Client: The target is a PD-(D/E)XK nuclease domain-containing protein from Legionella: MKQGGSYANSSGGVLEGLVEFALTKKGFTVVRYKDWKLNPSSYGEELLLKNVPYEGLYKHASATEFVLMSKAYNLNTRIECKWQQVSGSVDEKLPYLFLNCSEKMMEPHIIILLDGGGAKPGAIEWLRDACEKFNIKEASTSKRKIDLMTHVTHNQF

The starting antibody Fv, numbered sequentially along each chain, is: VH: QVQLVQSGAEVKKPGASVKVSCKVSGYSITVLNIHWVRQAPGKGLEWMGGFYSVYEGAIYAQKFQGRVTMTEDTSTDTAYMELSSLRSEDTAVYYCATSNDYSVPSTNFDPWGQGTLVTVSS VL: QSVVTQPPSVSAAPGQKVTISCSGSSSKIGQYSVSWYQQLPGTAPKLLIYDDDERPSGIPDRFSGSKSGTSATLGITGLQTGDEADYYCGTYDTRLQDLVFGGGTKLTVL

This is the structural model for those sequences.
């Protein structure tokens, strides 16, 4: 059971809220995927969809925090947010995340937001290198792209 | 236990500005988002905007864009709402309220301040 | 030109159930989550329901929320005289990109 007011930070999501804030300032409509799917045409063409499902590597339902869609800017971008303040657990999940991004997410552009300060530098550098190699390989074929962002501020959107 | 205590009632003339304060106790304002909602006498609730301390920025309702400024002073844990070019239609009780998460937009306002009556009369 | 419509008043006897509706003139209610607020005379609003049907801690389970299609409903069972208040729904209007409240419903317990 969630508590209102006295629970101000309990739903946590500083990184998710940063994306929502930035895109709201740019005029995008923020809407939950579950609401959008019931009547997609009613929301316009400039959207930040929340909690968007995909089928993961183990064939289980998964979701990313967002899909950004824009007809005006020709955007179809899936956004995965990882917040880690304590080293260890996220580091070992980064290869799994990358494989989901490269093999299971269908959008032409994927952004991985990684912040909180806890990921080891070597793990971050591995992920950055993996994304760069993927992008080079895909540039002449699918033109799919995976971007890694760290130390995220709302001005980067 | 979060509490929001607002500044006292004000009487203003048309064309003036008013700045209402909202002091937060029990938590640091830096982990809260403060929204402002007004209620004209005998009328319903009207959202004016919100200040998101973590992002150091505000989102204003379209009706008030250009007339309202929302700020805060983190050293005193106090939020401010300033409304300019006042008209008689701006006579209302002005509330501050917190949202219970970092969502943008948020529809969850709890708790609320006690309200500040602003009367605009010639 | 209210974006969100509520009946101006409802009434029922102590112990009975009442529902208060909240509907959008252009289907706004079905587009985003709905919250409900109670405002007792002379006081600030108090959050009763958020995210369509969630109750904050301290709100008794005789208050309930639901949403279906373009309408949201606040249900109150076991009515008490202390429930006499104004009730407001709140939601996000995706077209205006503003938070909006319904016009309010006065509940009288007879």
């Amino acid at each position: 059971m969630k508590q209102g007011g006295s629970y101000a930070n309990s739903s946590g999501g500083v990184l998710e809220g940063l994306v929502e804030f930035a895109l709201t300032k740019k005029g995008f409509t923020v809407v939950r995927y579950k609401d959008w799917k019931l009547n997609p045409s009613s929301y316009g063409e400039e959207l930040l969809l929340k909690n968007v499902p995909y089928e993961g590597l183990y064939k289980h339902a998964s979701a990313t925090e967002f899909v950004l869609m824009s007809k005006a800017y020709n955007l179809n971008t899936r956004i995965e947010c990882k917040w880690q303040q304590v080293s260890g657990s996220v580091d070992e999940k980064l290869p799994y995340l990358f494989l989901n991004c490269s093999e299971k997410m269908m959008e032409p552009h994927i952004i991985i937001l990684l912040d909180g300060g806890g990921a080891k530098p070597g793990a971050i550098e591995w992920l950055r290198d993996a994304c760069e190699k993927f992008n080079i390989k895909e540039a002449s074929t699918s033109k799919r792209k995976i971007d890694l962002m760290t130390h995220v501020t709302h001005n980067q959107f | 236990q979060v509490q929001l205590v607002q500044s006292g009632a004000e009487v203003k003339k048309p064309g003036a500005s008013v700045k209402v304060s909202c002091k937060v106790s029990g938590y640091s304002i830096t982990v809260l988002n403060i929204h402002w909602v007004r209620q004209a006498p005998g009328k319903g609730l009207e959202w004016m905007g919100g200040f998101y301390s973590v992002y150091e920025g505000a989102i204003y309702a379209q009706k008030f864009q250009g007339r309202v400024t929302m700020t805060e002073d983190t050293s005193t844990d106090t939020a401010y709402m300033e409304l300019s070019s006042l008209r008689s239609e701006d006579t209302a009780v002005y509330y501050c309220a917190t949202s219970n998460d970092y969502s943008v937009p948020s529809t969850n306002f709890d708790p609320w301040g006690q309200g500040t009556l602003v009367t605009v009369s010639s | 030109q209210s974006v969100v419509t509520q009946p101006p008043s409802v009434s029922a006897a102590p112990g009975q159930k009442v529902t208060i509706s909240c509907s959008g003139s252009s289907s706004k209610i079905g587009q985003y989550s709905v919250s409900w607020y109670q405002q007792l005379p002379g006081t600030a609003p108090k959050l009763l329901i958020y995210d369509d049907d969630e109750r904050p801690s301290g709100i008794p389970d005789r208050f309930s929320g639901s949403k279906s299609g373009t309408s949201a409903t606040l249900g109150i069972t076991g009515l008490q005289t202390g429930d006499e208040a104004d009730y407001y729904c709140g939601t996000y209007d995706t077209r205006l990109q503003d938070l909006v409240f319904g016009g309010g419903t006065k509940l009288t317990v007879l």

Consultant: All structures and changes in binding here are predictions, not measurements.

Client: What do heavy-chain Asn100Lys and Asn108Ala do?

Consultant: They are expected to help, so this mutant becomes the template. In CDR-H3, Asn100 lies against target Gly4, whereas Lys100 has no lasting contact, nor does either residue at 108. The contacts leave the gain unexplained.

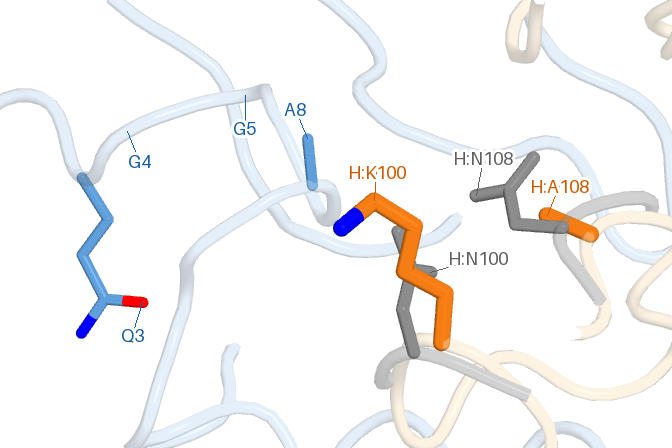
Heavy-chain Asn100Lys and Asn108Ala near target Gln3, Gly4 and Gly5, with old side chains gray, new ones orange and target residues blue. Only one of the repeated predictions is pictured each time, with dashes for its possible hydrogen bonds; the description keeps to bonds found in a majority of the models.

Client: And heavy-chain Ala58Leu and Tyr102Lys with light-chain Ser33Gln and Gln97Arg?

Consultant: These are expected to hurt badly, leaving no reliable binding arrangement. In the template, which stays, Tyr102 covers target Gly13 and Val14, a nonpolar patch that may suit lysine poorly. Gln97 and the Ala58 backbone also make hydrogen bonds, so the blame cannot be assigned.

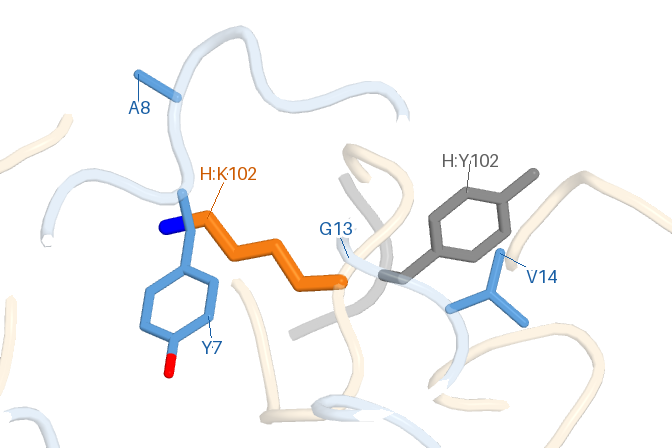
Heavy-chain Tyr102Lys, overlaid on the template's pose, near target Gly13 and Val14.

Client: How about heavy-chain Tyr52Ser, Ala58Ile, Asp101Met and Val104Ser?

Consultant: Expect them to hurt severely; the mutant cannot be placed with confidence. Template Tyr52 and Val104 both press against target Phe21, and small, polar serines would probably leave that ring poorly covered.

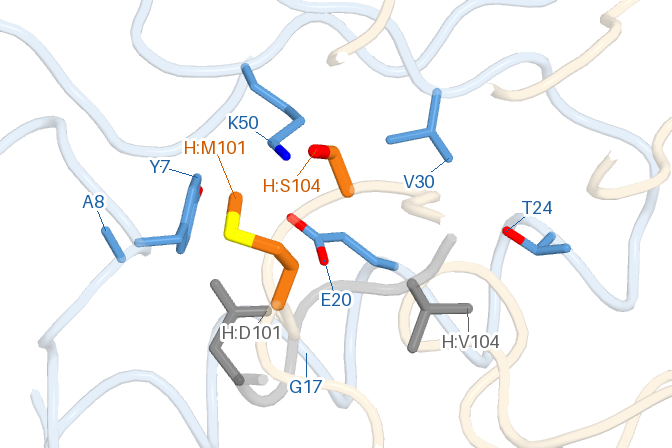
Heavy-chain Val104Ser and Asp101Met, overlaid on the template's pose, near target Tyr7, Glu20 and Thr24.

Client: Heavy-chain Asp101Leu with light-chain Tyr32Ser, Asp52Asn and Thr94Ser?

Consultant: This set is expected to hurt greatly, with no dependable pose. Asp52Asn removes the charge behind a salt bridge to target Arg32, and Tyr32Ser removes a ring grazing target Val30 and Val31. Either could contribute.

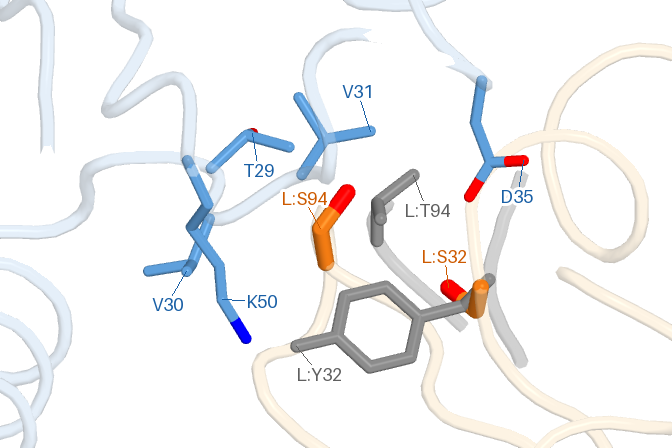
Light-chain Tyr32Ser and Thr94Ser, overlaid on the template's pose, near target Thr29, Val30 and Val31.

Client: What about heavy-chain Tyr55Arg with light-chain Gln31Glu, Asp52Ile and Thr94Asp?

Consultant: They too are expected to hurt sharply, and the docking becomes uncertain. Tyr55, in CDR-H2, lies over Gly17, Leu18 and Phe21 of a target helix and hydrogen-bonds to its backbone. Arginine plausibly fits that greasy surface badly, though the salt-bridging Asp52 goes too.

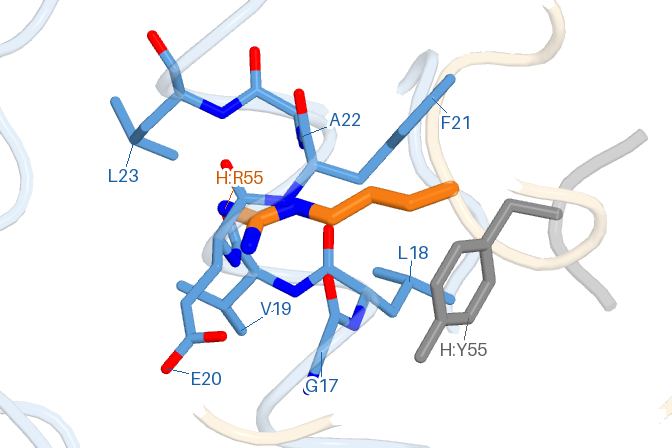
Heavy-chain Tyr55Arg, overlaid on the template's pose, near target Gly17, Leu18 and Phe21.

Client: Heavy-chain Tyr52Phe, Tyr102His and Val104His with light-chain Tyr32Ser?

Consultant: The combination is expected to hurt a great deal, and no credible pose emerges. Tyr102 and Val104 rest on the target helix, where more polar histidines may sit poorly. The mild-looking Tyr52Phe cannot be judged separately.

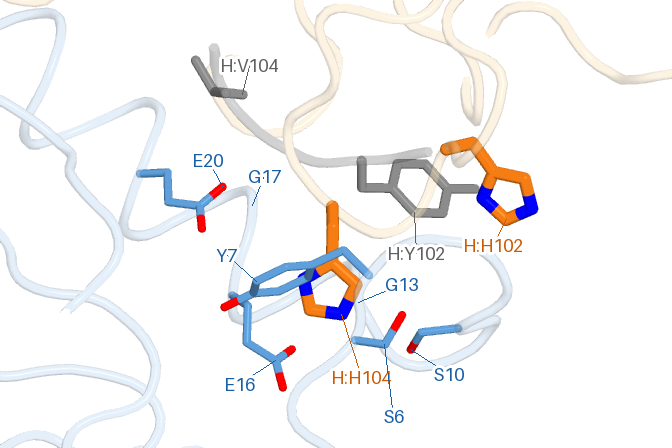
Heavy-chain Val104His and Tyr102His, overlaid on the template's pose, near target Gly13, Gly17 and Glu20.

Client: Heavy-chain Val31Lys and Pro105Thr with light-chain Ser33Asp and Gln97Lys?

Consultant: These are expected to help, giving a new template. Lys97 trades glutamine's hydrogen bonds for packing along target Gly27, Phe28 and Thr29. Thr105 gives up proline's contact with target Val30, while Lys31 and Asp33 have no persistent partner.

The pose also moves. Heavy-chain Ser103 gains a hydrogen bond to target Glu20, and target Arg32 exchanges its salt bridge with light-chain Asp52 for hydrogen bonds to the CDR-L1 backbone. The benefit may come from this rearrangement.

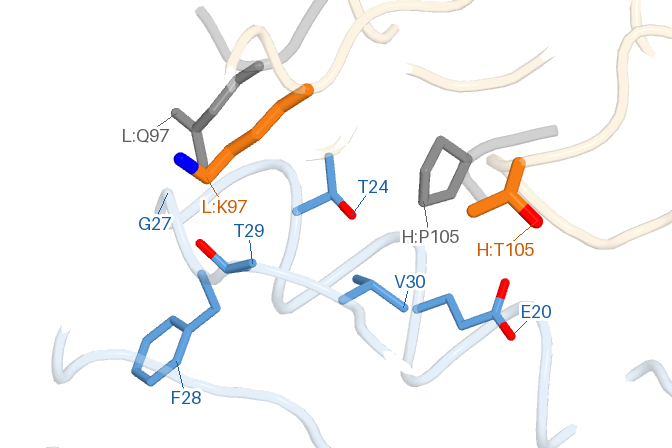
Light-chain Gln97Lys and heavy-chain Pro105Thr near target Glu20, Gly27, Phe28 and Val30.

Client: What of heavy-chain Tyr52Phe, Tyr55Asp, Gly57Arg and Ile59Glu?

Consultant: They are expected to hurt heavily, with no trustworthy placement. All four template residues touch target Phe21, Gly57 only lightly. Surrounding that ring with charges probably costs both packing and favorable contact with water.

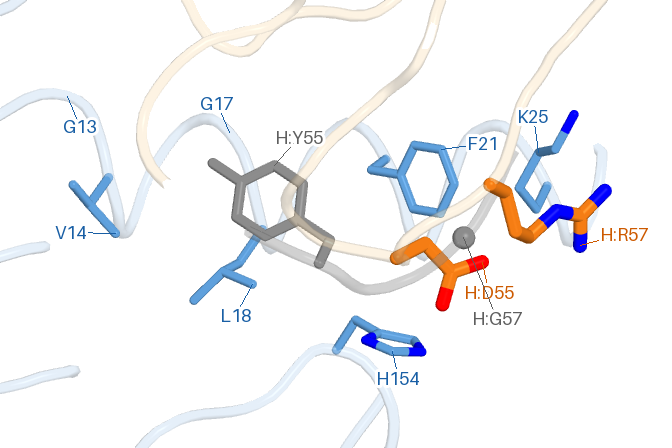
Heavy-chain Tyr55Asp and Gly57Arg near target Leu18, Phe21 and Lys25.

Client: Heavy-chain Tyr55Thr and Asp101Thr with light-chain Tyr50Gly and Glu54Phe?

Consultant: Again, expect them to hurt badly, leaving the pose unresolved. Threonine keeps a hydroxyl at 55 but likely lacks tyrosine's reach across the target helix. The other three positions only brush the target, making Tyr55Thr the main suspect.

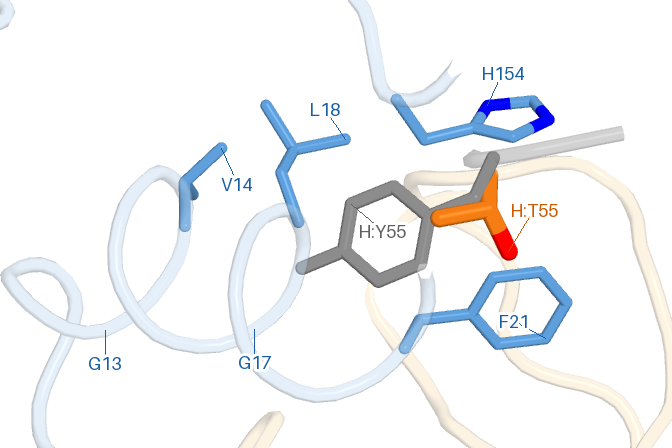
Heavy-chain Tyr55Thr near target Val14, Leu18 and Phe21.

Client: Heavy-chain Lys100Phe and Ser103Ala with light-chain Gln31Arg and Asp33Tyr?

Consultant: This mutant is expected to hurt binding severely and has no convincing pose. Alanine cannot keep Ser103's hydrogen bond to target Glu20. Gln31Arg adds positive charge beside target Arg32 while Asp33Tyr removes negative charge, so repulsion may contribute.

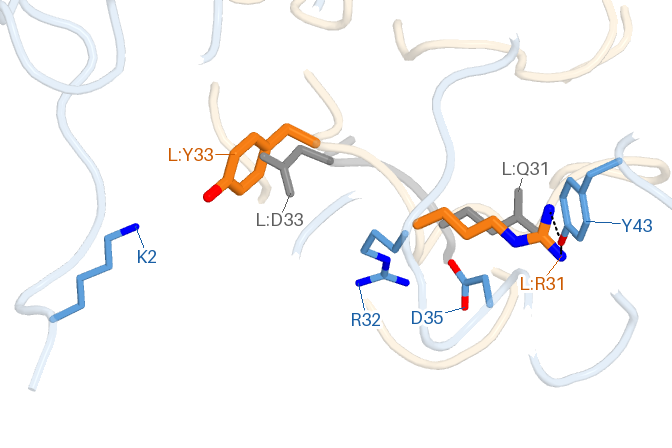
Light-chain Gln31Arg and Asp33Tyr near target Arg32, Asp35 and Tyr43.

Client: Heavy-chain Tyr55Arg and Phe109Trp with light-chain Tyr32Phe and Lys97Gly?

Consultant: These are expected to hurt greatly; the complex no longer takes a definite shape. Besides losing Tyr55, the mutant lacks the Tyr32 hydroxyl, presumably the donor to target Val30's backbone, and the Lys97 side chain lying along target residues 27 to 29.

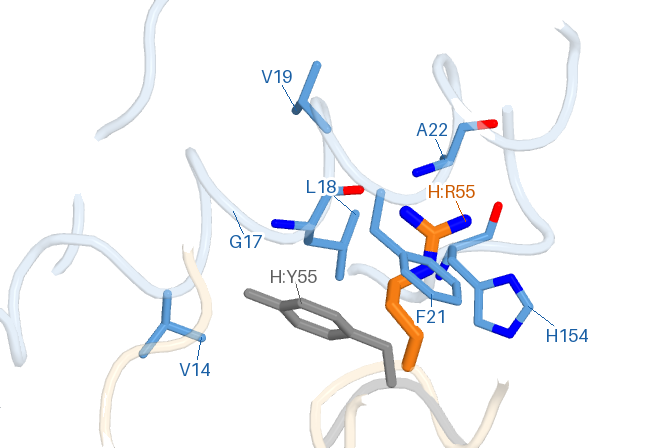
Heavy-chain Tyr55Arg, overlaid on the template's pose, near target Leu18, Phe21 and His154.

Client: Heavy-chain Asn33Val with light-chain Lys28Asn, Gln31Ala and Thr94Ser?

Consultant: Together they are expected to help and are carried forward. Ala31 keeps the backbone hydrogen bond to target Arg32 and lies against target Asp35 and Tyr43, so glutamine's bond to Tyr43 seems dispensable. Ser94 remains peripheral, and Val33 and Asn28 have no stable contact.

As the pose shifts, heavy-chain Thr105 meets target Val30 and the light-chain Ser26 backbone bonds to target Tyr43, though light-chain Gly30 lets go of target Arg32. No single substitution can take the credit.

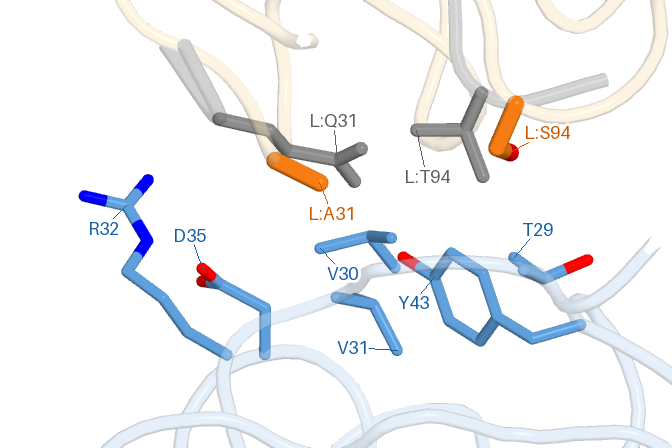
Light-chain Gln31Ala and Thr94Ser near target Thr29, Arg32, Asp35 and Tyr43.

Client: What about heavy-chain Tyr102Glu and Pro111Leu?

Consultant: The pair is expected to hurt substantially. Tyr102 covers target Ala8, Gly13 and Val14, but glutamate holds none of them. Heavy-chain Tyr55 and Val104 also lose hydrogen bonds to the target helix. Since Pro111 merely skims target Tyr7, the missing ring is the likelier cause.

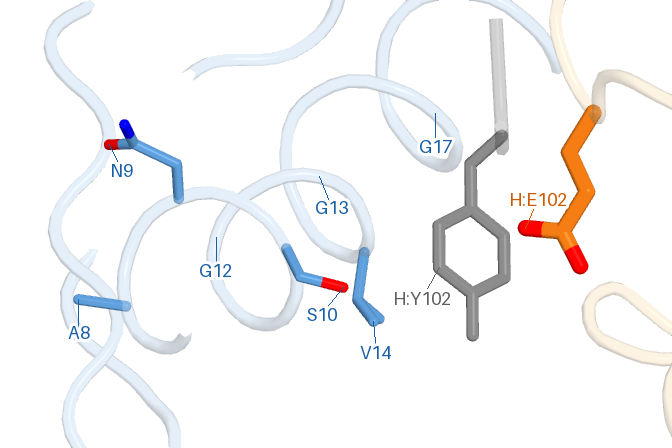
Heavy-chain Tyr102Glu near target Ala8, Gly13 and Val14.

Client: Heavy-chain Tyr27Val, Tyr55His and Asp101Ala with light-chain Ser26Gly?

Consultant: They are expected to hurt, though less drastically. His55 still covers target Gly17, Leu18 and Phe21, but one backbone partner changes from target Val14 to Gly17. A smaller ring may be an imperfect stand-in; contacts at the other three positions are unchanged.

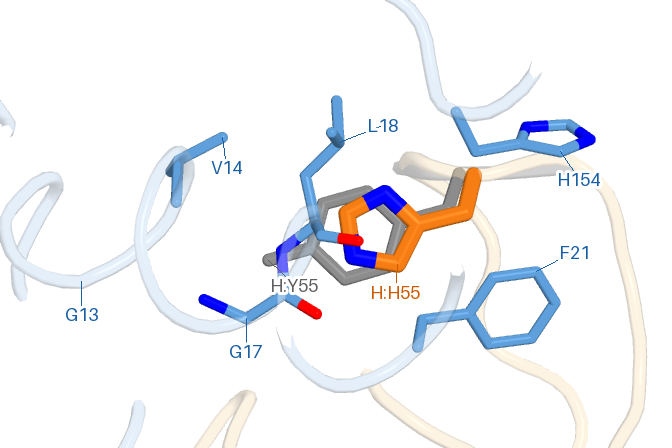
Heavy-chain Tyr55His near target Val14, Gly17, Leu18 and Phe21.

Client: Heavy-chain Tyr52Ser, Tyr55Arg, Gly57Ser and Ser103Ala?

Consultant: Expect these to hurt severely, with no settled pose. Two rings that contact target Phe21 disappear, along with the hydroxyl that bonds to target Glu20, probably weakening the hold on the helix at several points.

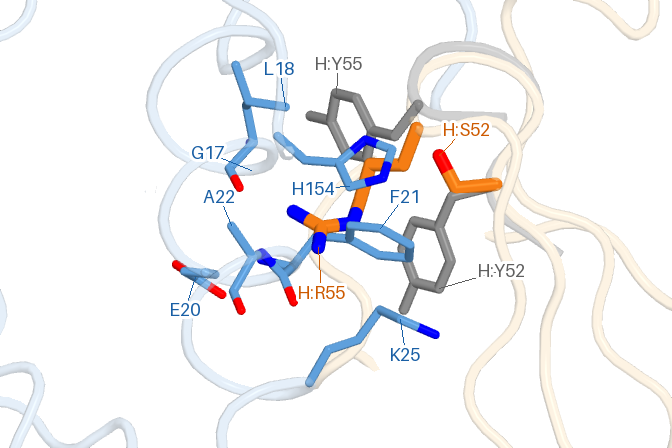
Heavy-chain Tyr55Arg and Tyr52Ser, overlaid on the template's pose, near target Leu18, Glu20 and Phe21.

Client: Heavy-chain Tyr27Ala and Pro111Asp?

Consultant: They are expected to make little difference, so the template stays. Neither residue at 27 engages the target steadily. Light contact between position 111 and target Tyr7 disappears, as does heavy-chain Val2's packing there, suggesting those contacts matter little.

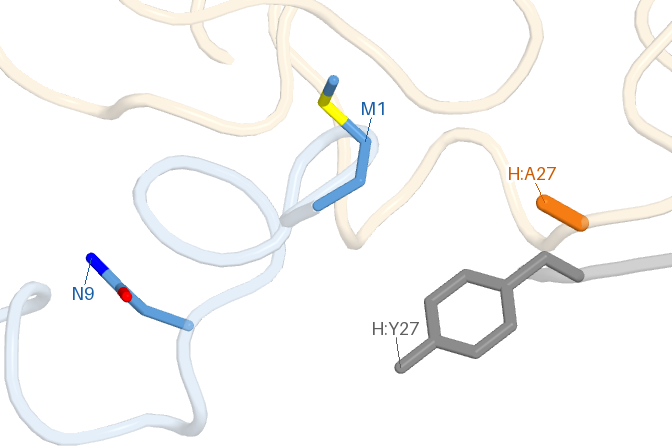
Heavy-chain Tyr27Ala near target Met1 and Asn9.

Client: Heavy-chain Ile59Leu with light-chain Ser26Ile?

Consultant: This pair is expected to help and is kept. Leu59 retains contact with target Phe21 and Thr24 and also reaches Lys25. Ile26 preserves the backbone hydrogen bond to target Tyr43 while adding packing against target Asn39 and Ser42. Both plausibly extend the buried surface, though their shares are unknown.

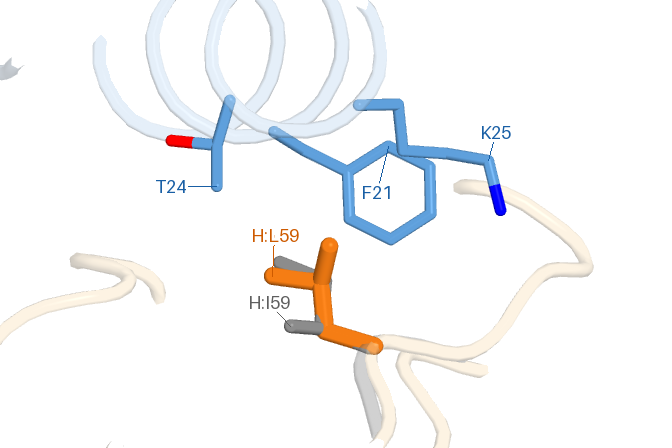
Heavy-chain Ile59Leu near target Phe21, Thr24 and Lys25.

Client: Which design comes out best overall?

Consultant: That last mutant, predicted to bind far better than the start, with a confidently modelled interface: VH: QVQLVQSGAEVKKPGASVKVSCKVSGYSITKLVIHWVRQAPGKGLEWMGGFYSVYEGALYAQKFQGRVTMTEDTSTDTAYMELSSLRSEDTAVYYCATSKDYSVTSTAFDPWGQGTLVTVSS VL: QSVVTQPPSVSAAPGQKVTISCSGSISNIGAYDVSWYQQLPGTAPKLLIYDDDERPSGIPDRFSGSKSGTSATLGITGLQTGDEADYYCGTYDSRLKDLVFGGGTKLTVL

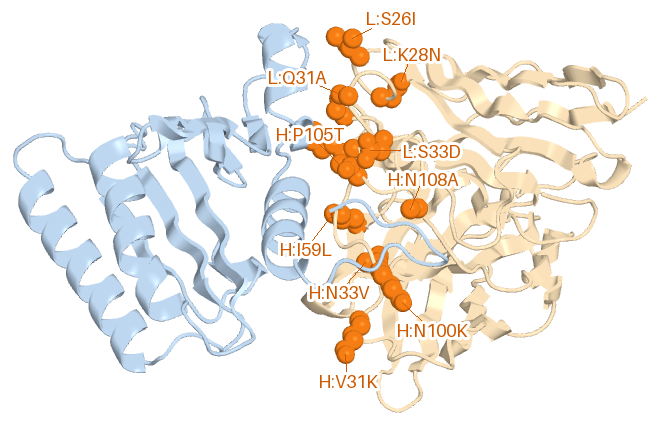
The final complex, with the target pale blue, the binder pale orange and side chains that differ from the start as orange spheres.

Client: So what does this target want from a binder?

Consultant: The predictions favor aromatic and nonpolar cover for the target helix from Gly13 to Lys25. On the heavy chain, that means tyrosines at 52, 55 and 102, valine at 104 and leucine at 59, with the Ser103 hydroxyl bonding to target Glu20.

On the light chain, they favor Ile26 and a small Ala31 beside target Tyr43, Tyr32 against target Val30 and Val31, and Lys97 along target Gly27 and Phe28. Asp33 supplies negative charge, forming a salt bridge with target Arg32 in the final model.

They disfavor charged or small replacements for the tyrosines on the helix, added charges around target Phe21, and possibly more positive charge near target Arg32. Because every mutant combines substitutions, these preferences for individual positions remain inferences.